Target, a cyclophilin-like domain-containing protein from Bacilli: MSKILLTVNGETFRATLESNHAVEAFLNRLPIVIKMNEMNGNEKYYDFSEGFPTESERVDRVKSGELMLFGSNTLVLFYKNFSTAYTYTRLGALDNLSNLAKVLGRKDVSVKIEQE

Starting binder, an antibody Fv: VH: EVQLLESGGGLVQPGGSLRLSCAASGFTFSDYVMSWVRQAPGKGLEWVSSIFDDDDMAYYADSVKGRFTISRDNSKNTLYLQMNSLRAEDTAVYYCARGGIIYEGDLPAFSVWGQGTTVTVSS VL: QAVLTQPASLSASPGASASLTCTLRSGINVGYYSIYWYQQKPGSPPQYLLRYYSDSVKQQGSGVPSRFSGSKDASANAGILLISGLQSEDEADYYCMIYRRPSYVFGGGTKLTVL

Folding the sequences together gives this model.
């Protein structure tokens, strides 16, 4: 299982990734720095111009700290728990959620992403 | 008009050091990933190193890791390459190249190149 | 096994078309990479020509004529640079490139001769 580091507002979070084709393609794009957009106080997202392999599935319920791909090109980091009817490709999850919502805040954020 | 101007090349003995500079103009230097790409005589292109907004996001080809250090001074619009423990196989023209905008996430490759500076490592 | 393979040379007549291939190693799917193309004339630095990911995600370099275009051949696992209406100034070395973590990877280059 591959590990990545997400650095946001001076805090670094470690994530554990799934073993699938989307993750393989995502890792091959690292390192990156992206400006993730705020949505609904639930999630941050970023639209890549170049898509990824997808294995979309119904997830029914998302958890804070989960990292997913919506459609072929939208990276999503969730920071609340809620139910959804949308489908996603699972990428992974943060190992530790301490203060995640406070660190992310309610505005757009810059996120540095690199493989550990 | 976007320009990249390399300097600091020269003749050096194996084991020696050189520092390359690249003066940038015509664009907001601090917004871009900056890179070094080299070309040995009669050979193809080889990526050497790239740097994002500071030294913490500096990346290197395996062939130079531990010997070369990329850095930038955004107040001077200047990219640097410190080359230590030079070897004969480091002989090449070294190009400064502008990459993509740091905060866009996609890494558009080398859209603007300098004229290059020649490094010769020879006894 | 090289990550990107280009034929060493290619010749074509003025006014004809040239199709330059950039083949990815088995196990690396061309469909998930932008293919970048560069032209280099003797004594000069490389120049960015274009990148191609898909028909909807591509970019022409500044000042690059539309007779240069990119595509992919999925069955051959290759990126393709097409140069139509060949002119004598198109005689150059052509490099493909992809980003494959942690590095940028260039092909070995194709010398195009216009005879």

The site centred on the target strand I32 to K35, the helix end and loop before it (L27 to P31), and the loop from F48 to P53. The heavy chain's CDR-H2 and CDR-H3 converged on target V33, while the light chain reached target N28 and surrounded target E50.

Residues are numbered sequentially along each chain, without an antibody numbering scheme. Binder residues are marked heavy or light, and unmarked residues belong to the target. Nothing here was measured: every structure and every outcome was a computed prediction.

## Mutant 1: heavy positions 102 and 107

With heavy I102V and heavy L107I in place, the target was predicted to be engaged far worse than by the starting binder, which remained the working design. In CDR-H3, heavy I102 had rested against V33, and heavy L107 had only grazed R29. Both substitutions were conservative, one removing a carbon and the other moving a branch, yet the mutant could not be placed reliably on the target. The contacts did not reveal which was responsible.

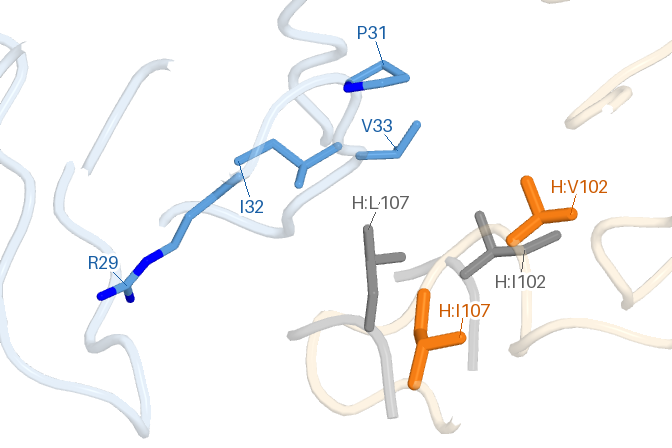
Heavy I102V and heavy L107I near target R29 and V33, with old side chains in gray, new ones in orange and target residues in blue. Each close-up shows one of several predicted models, with close polar atoms joined by dashes; the text follows the consensus of the predictions, so the two can differ.

## Mutant 2: heavy position 105

Heavy G105M yielded a binder expected to grip the target far less firmly than the working design, and it was dropped. The CDR-H3 glycine had lightly brushed I32, V33, I34, Y46 and F48. Such a hydrophobic patch might seem to suit methionine, but no dependable bound structure emerged. The long, flexible side chain may have been hard to accommodate so close to the target.

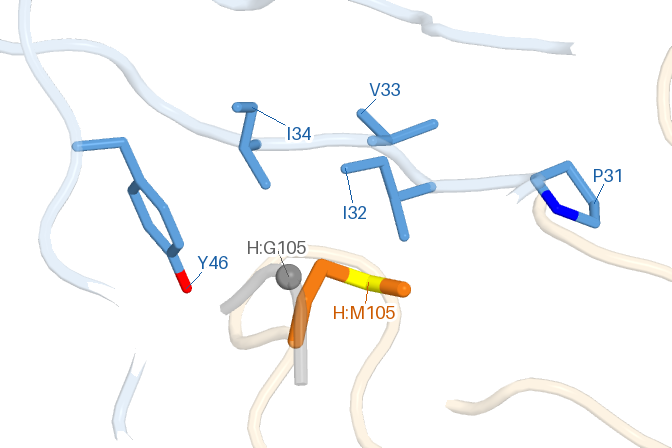
Heavy G105M beside target I32, V33, I34 and Y46.

## Mutant 3: heavy position 105 and light position 53

Heavy G105P with light Y53W produced much tighter predicted binding, and this mutant became the working design. Proline settled against I32, I34 and Y46, which glycine had scarcely reached. Neighbouring heavy D106 gained packing with F48 and S49, although it also approached the like charge of E50. In CDR-L2, tryptophan kept the tyrosine's packing on E50 and G51 but lost its hydrogen bond to the G51 backbone.

Proline plausibly supplied a compact hydrophobic surface while stiffening the loop, but the gain could be credited only to the pair.

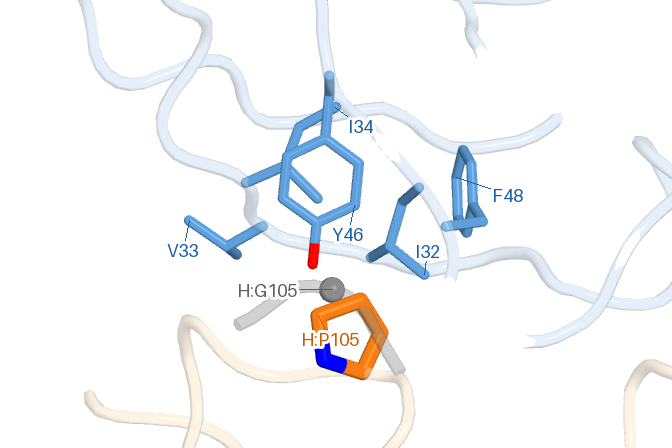
Heavy G105P with target I32, I34, Y46 and F48.

## Mutant 4: light position 102

With light P102S in place, the modelled target was engaged better than by the working design, and the substitution was kept. The CDR-L3 proline had made no lasting contact, whereas serine formed a hydrogen bond to the L30 backbone. Unlike proline, serine can donate such bonds through both its backbone and its side chain. This apparently outweighed losses nearby: light Y99 left N28, and light R101 gave up its packing on L27 and its hydrogen bond to N28.

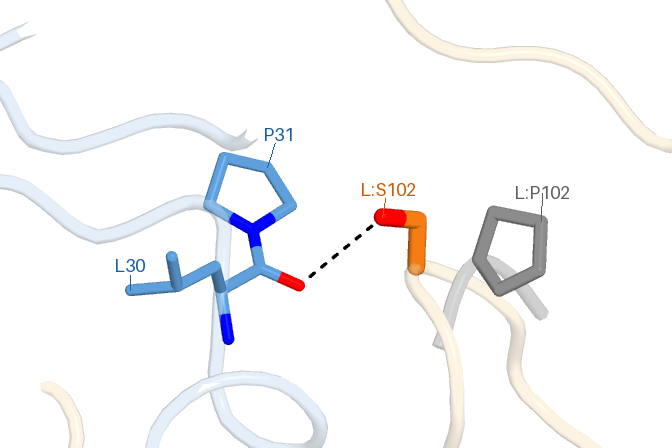
Light P102S next to target L30 and P31.

## Mutant 5: heavy position 103 and light position 57

Heavy Y103L and light V57Q yielded a binder predicted to grip less firmly than the working design, and neither was retained. The CDR-H3 tyrosine had spanned V33, K35 and S110, while the shorter leucine reached only V33 and I34. In CDR-L2, glutamine lay against S49 as valine had. Losing the broad aromatic ring was a plausible cost, although the light substitution could also have contributed.

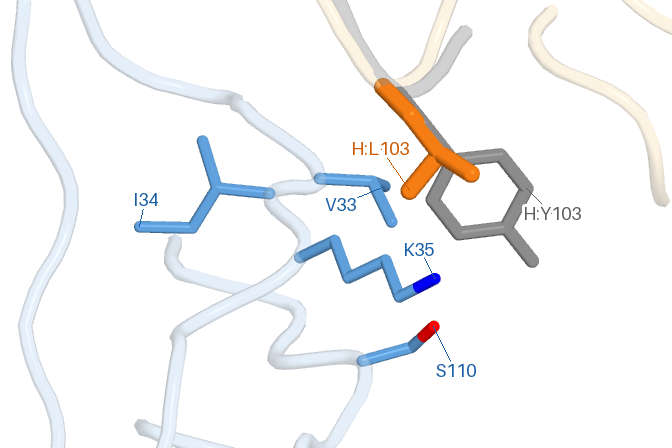
Heavy Y103L among target V33, I34, K35 and S110.

## Mutant 6: light position 57

Light V57I produced looser computed binding than the working design and was set aside. Valine had packed against S49, but isoleucine met E50 instead. Both side chains branch at the beta carbon, so the added length may have spoiled a close fit and brought hydrocarbon toward a charged residue.

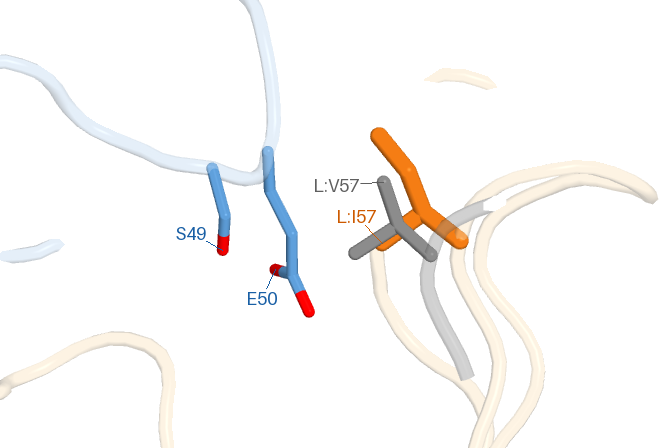
Light V57I beside target S49 and E50.

## Mutant 7: heavy positions 102 and 106

With heavy I102W and heavy D106Y in place, predicted engagement was far worse than for the working design, which stayed unchanged. Locally, little seemed lost. Tryptophan still touched V33, and tyrosine kept the aspartate's contacts with F48 and S49 while adding packing and a backbone hydrogen bond at E50. Light Y33 also gained contact with N28.

Elsewhere, however, heavy F52 and heavy Y103 came away from V33, and heavy Y59 lost its hydrogen bond to E114. One or both bulky rings probably shifted the heavy chain's seating on the strand.

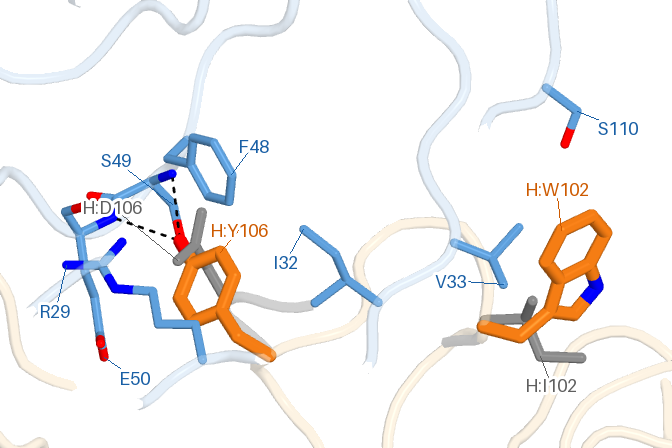
Heavy I102W and heavy D106Y near target V33, F48, S49 and E50, with the old binder laid onto the new pose.

## Mutant 8: heavy position 105

Heavy P105L yielded a binder expected to hold the target less firmly than the working design, so proline stayed. Leucine covered I32, I34 and Y46 and extended to F48. Heavy D106, however, lost its packing with F48 and S49 and its hydrogen bond to the S49 backbone. Together with the methionine result, this suggested that compactness and loop shape mattered more here than hydrophobic bulk.

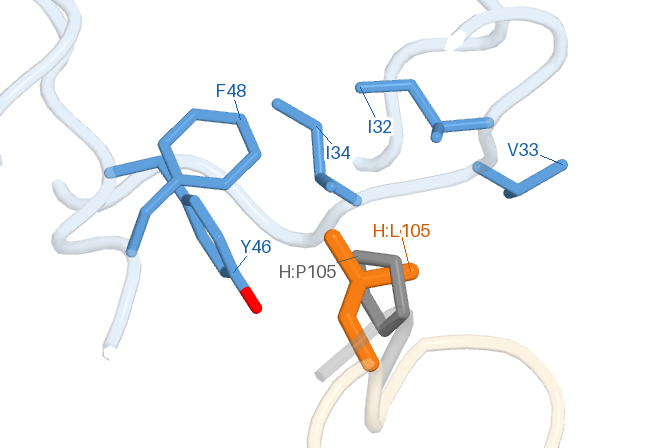
Heavy P105L with target I32, I34, Y46 and F48.

## Mutant 9: light position 57

Light V57L produced looser predicted binding than the working design, and valine was retained. Leucine preserved the contact with S49 and added E50, so loss of S49 could not explain both this result and that of isoleucine. Their shared features, greater size and contact with E50, offered a likelier explanation.

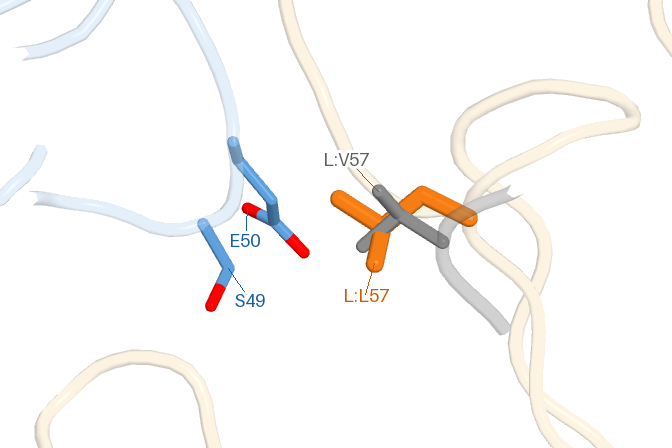
Light V57L alongside target S49 and E50.

## Mutant 10: heavy position 108

With heavy P108R in place, the target was predicted to be engaged far better, and the mutant became the working design. This CDR-H3 proline had lacked any stable contact, whereas arginine hydrogen-bonded to the R29 backbone. Heavy D106 also gained a salt bridge with R29, packing against E50 and a hydrogen bond to the E50 backbone, although the bond from light S102 to L30 was lost in this model. Removing proline may have freed the loop to position the aspartate better, so the benefit probably extended beyond arginine's own bond.

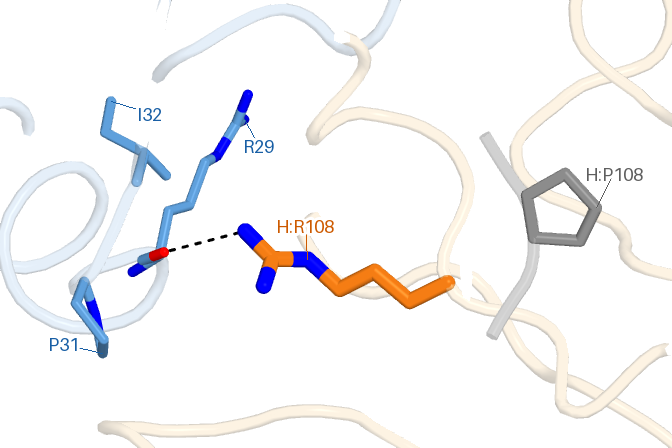
Heavy P108R near target R29, P31 and I32.

## Mutant 11: heavy position 57

Heavy M57Y yielded a binder computed to grip about as firmly as the working design, and it was not adopted. In CDR-H2, tyrosine kept methionine's contacts with P31, V33 and K112, reached E114 and hydrogen-bonded to the I113 backbone. Heavy F52 gained I32, and light S102 recovered its bond to L30. In exchange, heavy Y59 lost its bond to E114, light V57 left S49, and light R100 left N28. Gains and losses seemingly cancelled.

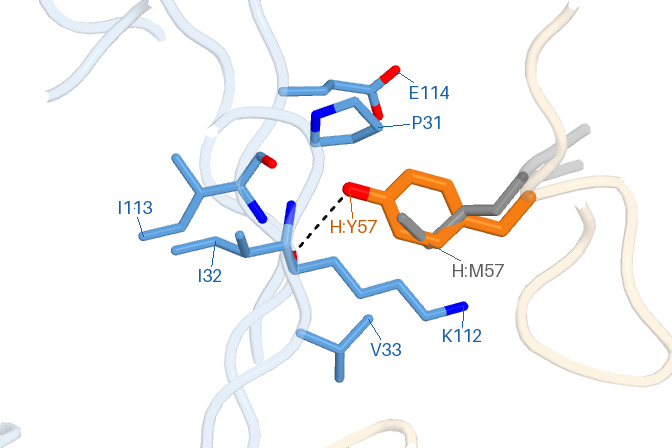
Heavy M57Y among target P31, V33, K112, I113 and E114.

## Mutant 12: light positions 51 and 53

Light R51N with light W53N produced looser modelled binding than the working design, and both were discarded. Light R51, a framework residue, had formed a salt bridge with E50, while light W53 had covered E50 and G51. Light N51 made no persistent contact, and light N53 only skimmed E50. Short, neutral asparagine offered neither the charge nor the broad surface, though the two losses could not be weighed separately.

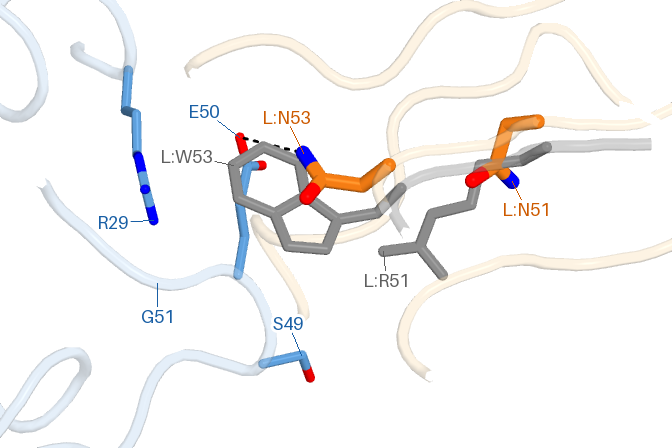
Light R51N and light W53N near target S49, E50 and G51.

## Mutant 13: light position 53

With light W53F in place, the target was predicted to be engaged about as well as by the working design, which kept its tryptophan. Phenylalanine covered the same residues, E50 and G51. Because glycine leaves the backbone exposed to a flat side chain, a single aromatic ring was apparently sufficient.

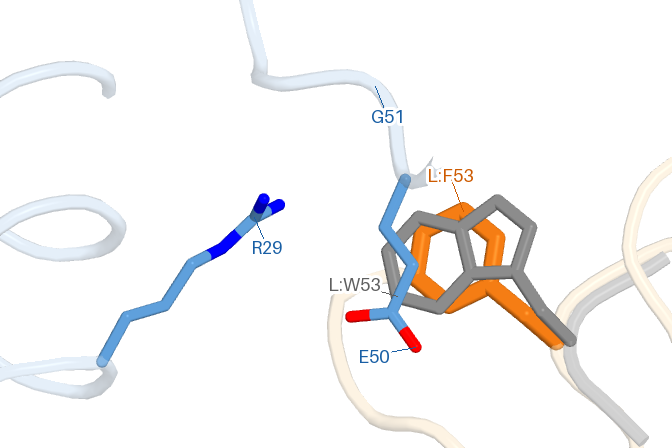
Light W53F with target R29, E50 and G51.

## Mutant 14: light position 32

Light Y32L yielded a binder expected to grip about as firmly as the working design, and tyrosine stayed. The CDR-L1 tyrosine had lain against target F52 and P53, whereas leucine touched only P53. Nonpolar contact with that proline therefore seemed to matter more than the aromatic ring or its hydroxyl.

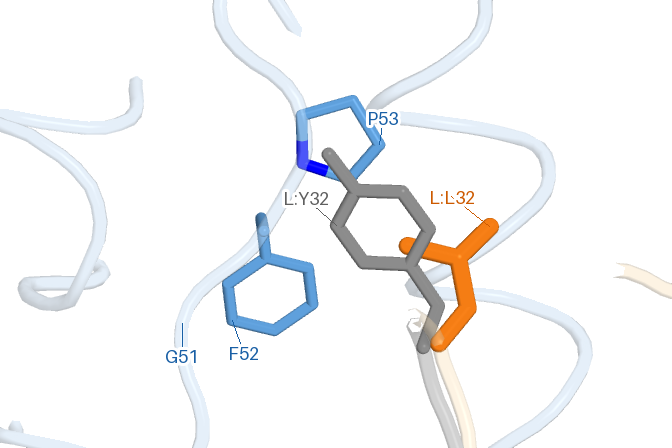
Light Y32L beside target G51, F52 and P53.

## Mutant 15: light position 32

Light Y32K produced far looser predicted binding than the working design and was rejected. Where tyrosine had packed against target F52 and P53, the lysine mutant gave no trustworthy bound arrangement. Since leucine had been tolerated, the likely difficulty was placing a charge against this nonpolar surface.

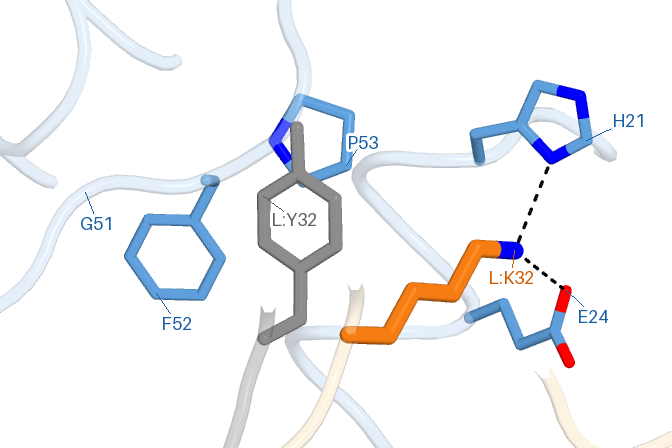
Light Y32K with target H21, E24, F52 and P53.

## The resulting design

The best design was mutant 10, which carried heavy G105P, heavy P108R, light Y53W and light P102S. It was predicted to bind far better than the starting binder.

Its sequence was: VH: EVQLLESGGGLVQPGGSLRLSCAASGFTFSDYVMSWVRQAPGKGLEWVSSIFDDDDMAYYADSVKGRFTISRDNSKNTLYLQMNSLRAEDTAVYYCARGGIIYEPDLRAFSVWGQGTTVTVSS VL: QAVLTQPASLSASPGASASLTCTLRSGINVGYYSIYWYQQKPGSPPQYLLRYWSDSVKQQGSGVPSRFSGSKDASANAGILLISGLQSEDEADYYCMIYRRSSYVFGGGTKLTVL

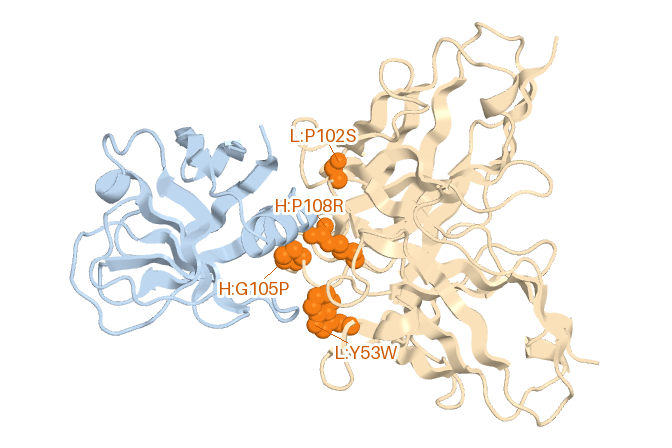
The whole final complex, with the target in pale blue, the binder in pale orange and side chains that differ from the start as orange spheres.

## What the target wanted

The predictions favored a CDR-H3 shaped closely to the site. Compact proline at heavy 105 met I32, I34 and Y46, while aspartate at heavy 106 linked R29 to the F48 to E50 loop, aided by arginine at heavy 108. Hydrophobic or aromatic side chains at heavy 52, 57, 102 and 103 surrounded V33, and heavy Y59 bonded to E114.

On the light chain, they favored arginine at 51 and an aromatic ring at 53 around E50, a small valine at 57, a nonpolar surface at 32 against P53, and serine at 102 beside the L30 backbone.

They argued against long side chains at heavy 105, extra bulk at light 57, lysine at light 32, paired large aromatics at heavy 102 and 106, and stripping away the partners of E50. Even conservative changes at heavy 102 and 107 were costly together. Added contacts did not reliably improve predicted binding, because a substitution could also displace its neighbours.